Engineer: The target is dynein light chain from Digenea: MTLNRAVVENYDMPNEMQEDAVRMAIDAVQRYSVPKDIAAHLKREFDKKYEPAWHCVVGREFGSCVMHESERFIYFYLDGKAFMLYRCGQ

The starting nanobody, numbered sequentially along its chain, is: QLQLVESGGGLVQAGGSLRLSCTASGSTSYMGWFRQGPGKEREFVAYISWSGEILYYADSVKGRFTISRDNAKNTLYLQMNSLKSEDTAVYYCAATKNVRGSVEVWGKGTRVTVSS

Analyst: Every structure and outcome here is a computed prediction, untested by experiment.

Engineer: Is the nanobody's I54N mutant predicted to be the better binder?

Analyst: No, it is predicted to be far worse. Binder Ile54 rests against Glu19 and Val22 on a target helix, and with asparagine there is no reliable placement of the nanobody. A polar amide probably makes a poor substitute for that hydrophobic contact.

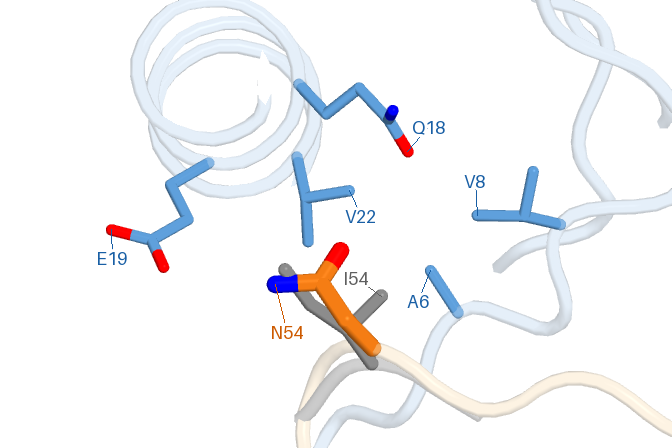
I54N overlaid on the earlier pose, with the old side chain gray, the new one orange, and target residues including Glu19 and Val22 blue. Only one of the repeated predictions is pictured each time, with dashes for its possible hydrogen bonds; only those that persist from model to model count as bonds in the text.

Engineer: Is binding preserved, improved or reduced following E53D?

Analyst: Preserved, in the prediction. Either residue makes a backbone-to-backbone hydrogen bond with target Ala6, which may be why shortening the side chain matters little. The starting design remains the current lead.

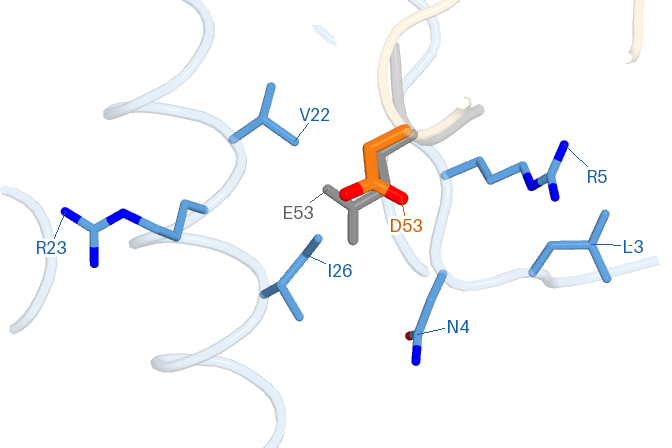
E53D beside target Arg5, Arg23 and Ile26.

Engineer: Tell me whether Y56I leaves binding better or worse than the current lead's.

Analyst: Much worse, as modelled. Binder Tyr56 lies against target Val8 and Tyr11 and hydrogen-bonds to Gln18, while the mutant's pose is uncertain. Isoleucine is hydrophobic too, but presumably lacks the reach and hydroxyl needed to link strand and helix.

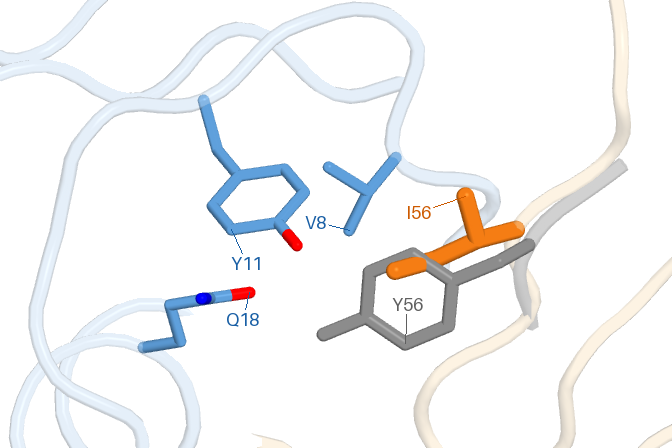
Y56I with target Val8, Tyr11 and Gln18.

Engineer: How does R100I rate as a modification?

Analyst: Harmful to binding, the prediction suggests. Binder Arg100 leans on target Tyr11 and forms a salt bridge with Glu71. Isoleucine cannot pair with that charge, which may explain why no dependable pose emerges.

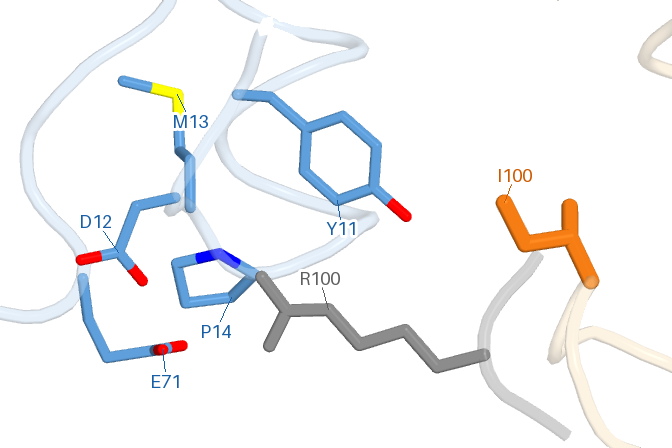
R100I overlaid on the earlier pose, near target Tyr11 and Glu71.

Engineer: Does binding get worse or better with Y56K?

Analyst: Worse is the expectation, and the binding position is unclear. Lysine has length but no flat aromatic face, so it probably cannot reproduce tyrosine's fit against target Val8 and Tyr11.

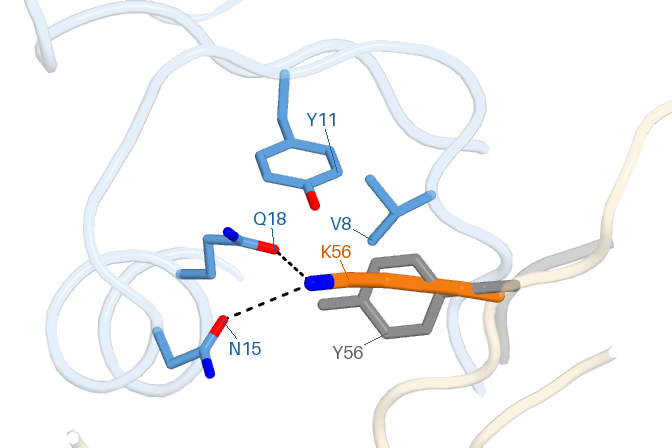
Y56K with target Val8, Tyr11 and Gln18.

Engineer: If we introduce E53Y, L55T, Y56T and V99L together, should we expect improvement?

Analyst: No, expect a steep decline, with no trustworthy pose. In the current lead, Glu53 and Leu55 bond to the target strand's backbone, while Tyr56 and Val99 contact target Tyr11. Losing Tyr56 is a plausible cause, but the mutations' effects cannot be separated.

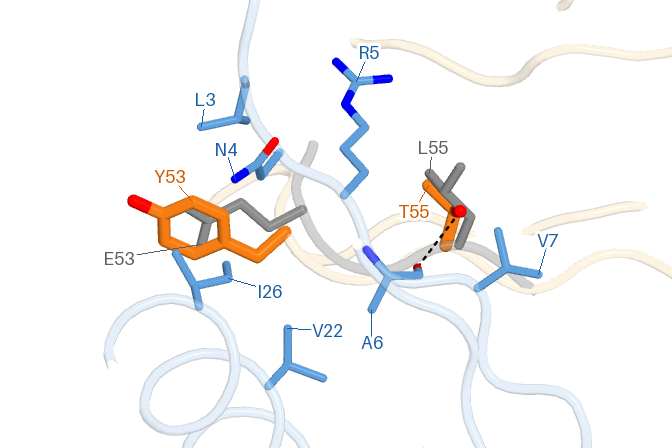
E53Y and L55T near target Arg5, Ala6, Val7 and Ile26.

Engineer: Is a mutant combining L55Y, Y56L, V99Y and R100D predicted to bind better?

Analyst: No, predicted far worse, and it cannot be placed with confidence. It alters the side chains surrounding target Tyr11 and puts an acid where arginine pairs with target Glu71. Repulsion may contribute, though no mutation can be blamed alone.

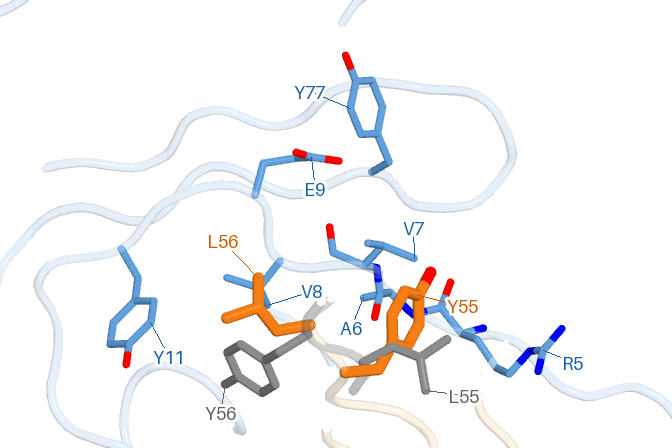
L55Y and Y56L overlaid on the earlier pose, near target Arg5, Val7, Val8 and Tyr11.

Engineer: Does L55E preserve, improve or reduce binding?

Analyst: Predicted binding is preserved, and the current lead stays. Binder Leu55 touches target Arg5 and Val7. Glutamate gives up Val7 but adds a salt bridge to Arg5, keeping the backbone bonds to Ala6 and Val8. Binder Arg100 also loses its bridge to target Glu71, so gains and losses may cancel.

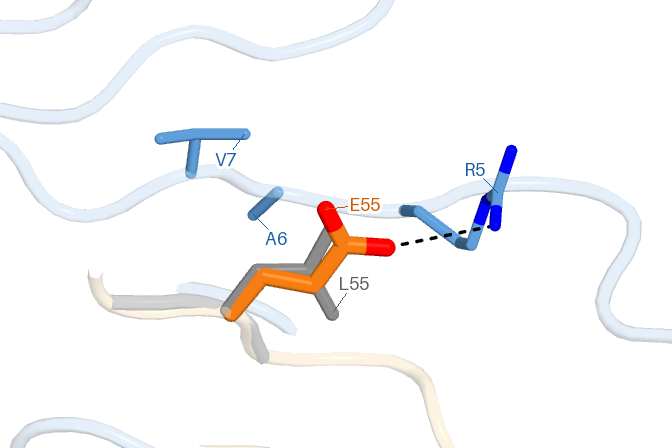
L55E with target Arg5, Ala6 and Val7.

Engineer: Does E53A leave binding better or worse?

Analyst: Neither; computed binding looks about equal, so it is not kept. Alanine retains the backbone bond to target Ala6, although binder Arg100's bridge to target Glu71 drops out. The main chain seems to be what counts at position 53.

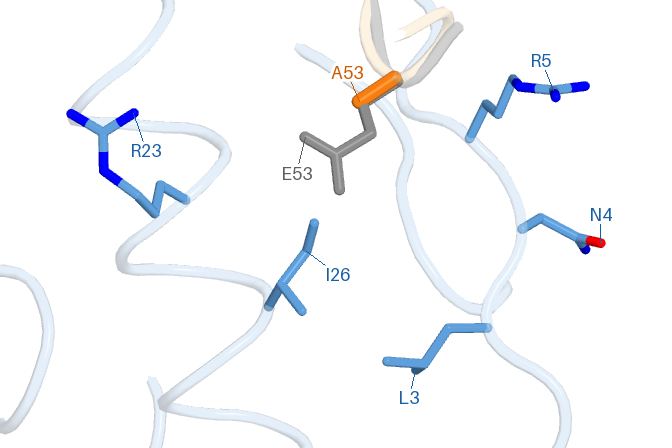
E53A near target Arg5, Arg23 and Ile26.

Engineer: Rate S49N for its effect on binding.

Analyst: Very harmful, by prediction. Binder Ser49 has no consistent target contact, yet the mutant has no settled pose. The contacts do not explain this; perhaps the larger side chain disturbs the nanobody's own structure.

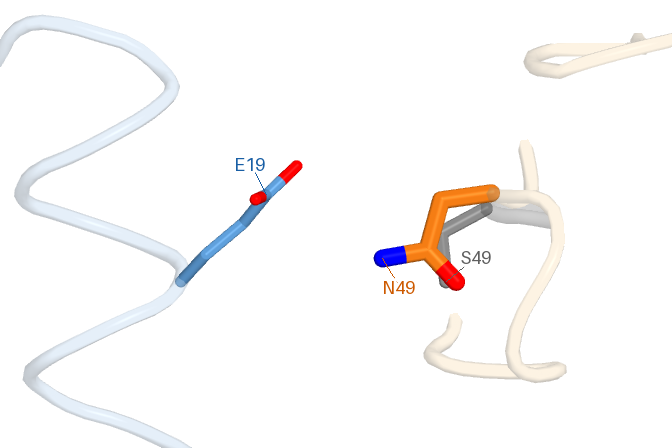
S49N overlaid on the earlier pose, with target Glu19.

Engineer: Does binding get worse or better with G52Q?

Analyst: Better, as predicted binding goes, and this becomes the current lead. Glutamine only grazes target Arg5, as glycine does, but neighbouring binder Glu53 now rests on target Ile26. The benefit may come indirectly, through a shift in the loop.

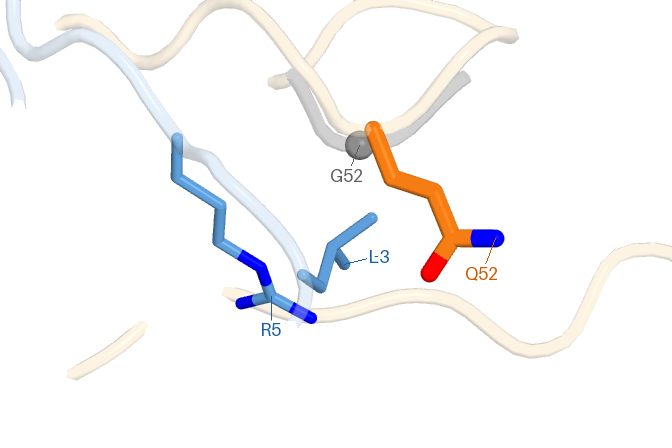
G52Q beside target Leu3 and Arg5.

Engineer: If we add L55T, should we expect improvement?

Analyst: No, expect a decline. Threonine keeps leucine's contact with target Arg5 and its backbone bonds to Ala6 and Val8, and adds a hydrogen bond to the Ala6 backbone. Binder Lys62 also gains contact with target Glu9. These contacts leave the decline unexplained, and Leu55 stays.

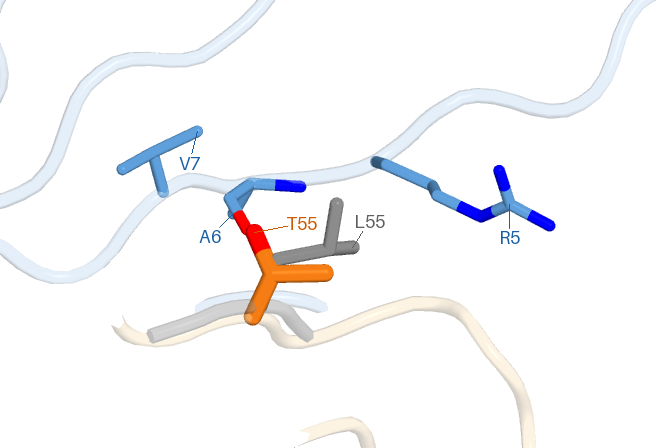
L55T with target Arg5, Ala6 and Val7.

Engineer: Is the G101K mutant predicted to be the better binder?

Analyst: Yes, predicted far better, making it the current lead. Neither glycine nor lysine holds a steady contact with the target. Elsewhere, binder Gln52 gains a hydrogen bond to target Arg5, and binder Lys62 and Arg100 settle against target Glu9 and Pro14 respectively. Replacing a flexible glycine may steady the loop, though that is inference.

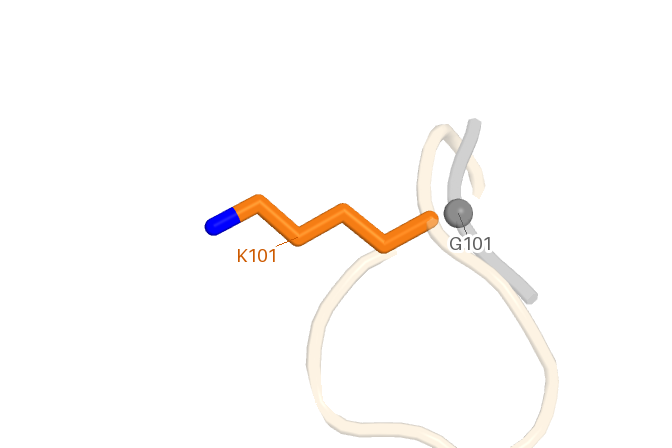
G101K, with no target residue near enough to be drawn.

Engineer: Is binding preserved, improved or reduced following Q52G, N98D, V99I and V103P together?

Analyst: Predicted binding improves, and all four enter the current lead. Returning to Gly52 gives up contact with target Leu3 and the hydrogen bond to Arg5. Binder Asp98 sits against target Asn15 as asparagine does, while Ile99 keeps a backbone hydrogen bond to Asn15 and adds contact with target Tyr11. Position 103 has no steady target contact either way, and binder Arg100 loses touch with target Met13. Isoleucine's extra bulk may help, but no mutation's share is isolated.

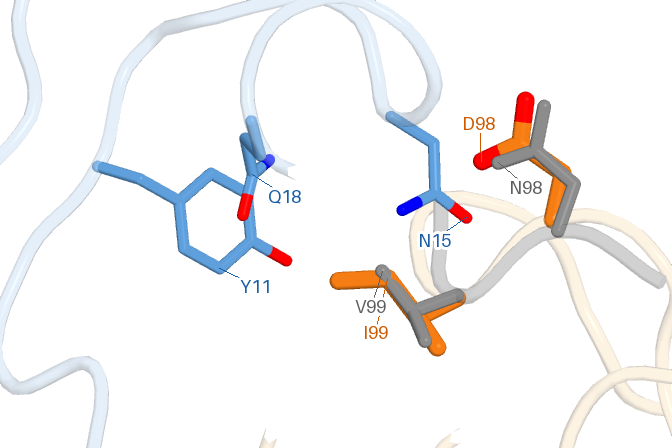
V99I and N98D near target Tyr11, Asn15 and Gln18.

Engineer: Tell me whether D98H leaves binding better or worse.

Analyst: Far worse, as computed. Binder Asp98 fits against target Asn15, which histidine only brushes. Binder Ile99 gains packing there, but binder Tyr30 loses its hydrogen bond to Asn15 and its packing against target Asn15 and Glu19. The bulkier ring probably upsets this cluster at the start of the helix.

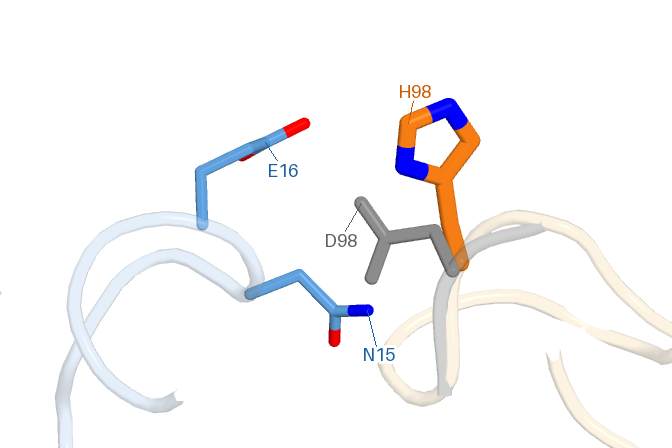
D98H beside target Asn15 and Glu16.

Engineer: How does Y30D rate?

Analyst: Severely harmful to modelled binding. Binder Tyr30 lies against target Asn15 and Glu19 and hydrogen-bonds to them, whereas aspartate scarcely reaches Asn15 and may be repelled by Glu19. Binder Ile99 also loses its bond to Asn15, and Arg100 its contact with target Pro14. A new salt bridge from binder Glu53 to target Arg23 and a hydrogen bond from binder Asp98 to Asn15 apparently cannot compensate.

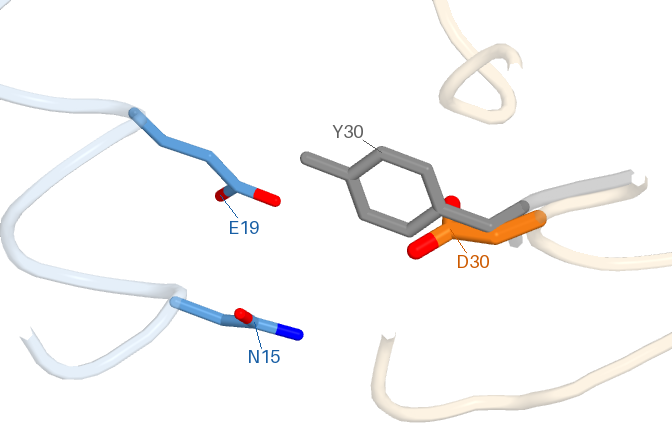
Y30D with target Asn15 and Glu19.

Engineer: If we introduce G52V, L55P, D98F and R100K, should we expect improvement?

Analyst: No, expect a large decline, with no reliable pose. Proline lacks the amide hydrogen that lets binder Leu55 pair fully with the target strand at Ala6 and Val8. Phenylalanine may crowd target Asn15, and lysine may fit target Tyr11, Pro14 and Glu71 less well than arginine. Valine adds bulk near target Arg5. Any of these could contribute.

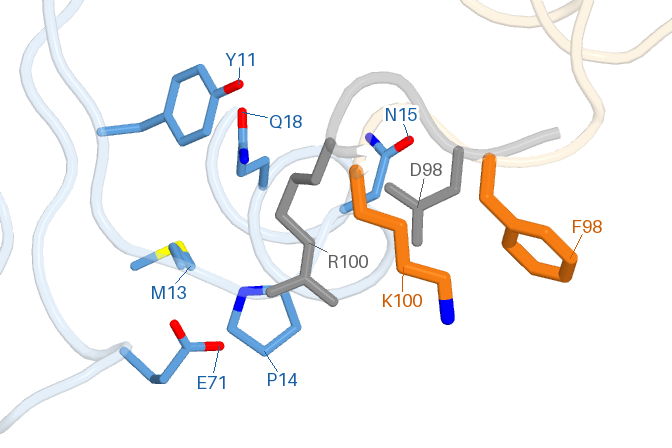
R100K and D98F overlaid on the earlier pose, near target Tyr11, Pro14, Asn15 and Glu71.

Engineer: Which design comes out best overall?

Analyst: The one carrying N98D, V99I, G101K and V103P, which is predicted to bind far better than the start, with a confidently modelled interface: QLQLVESGGGLVQAGGSLRLSCTASGSTSYMGWFRQGPGKEREFVAYISWSGEILYYADSVKGRFTISRDNAKNTLYLQMNSLKSEDTAVYYCAATKDIRKSPEVWGKGTRVTVSS

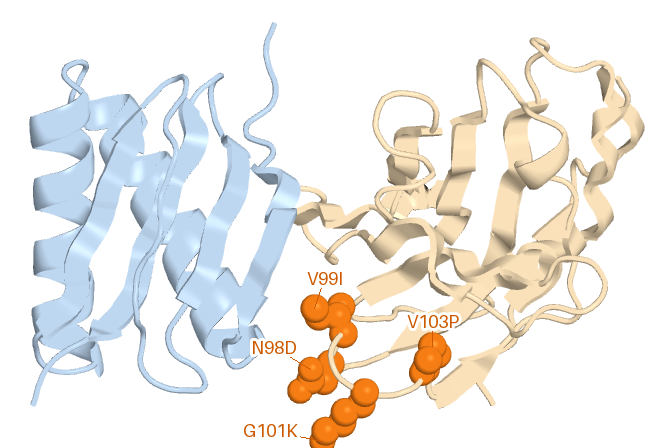
The final complex, with the target pale blue, the binder pale orange and side chains that differ from the start as orange spheres.

Engineer: What does this target want from a binder?

Analyst: The predictions favor a binder strand whose backbone at positions 53 and 55 pairs with target Ala6 and Val8. Position 53 accepts glutamate, aspartate or alanine, and 55 accepts leucine or glutamate, with threonine faring worse. They also favor hydrophobic Ile54 against target Glu19 and Val22, and tyrosines that both pack and hydrogen-bond: Tyr56 at target Val8, Tyr11 and Gln18, and Tyr30 at target Asn15 and Glu19.

In the binder's long loop, the preference is for compact, polar aspartate or asparagine at 98, branched hydrophobic isoleucine or valine at 99, arginine at 100 facing target Tyr11 and Glu71, and lysine over glycine at 101. Binder Tyr57 on target Val7 and binder Lys62 on target Glu9 round out the interface, though no mutant tests them. The predictions argue against replacing Tyr30, Tyr56 or Arg100, placing asparagine at 49 or 54, or putting a ring at 98.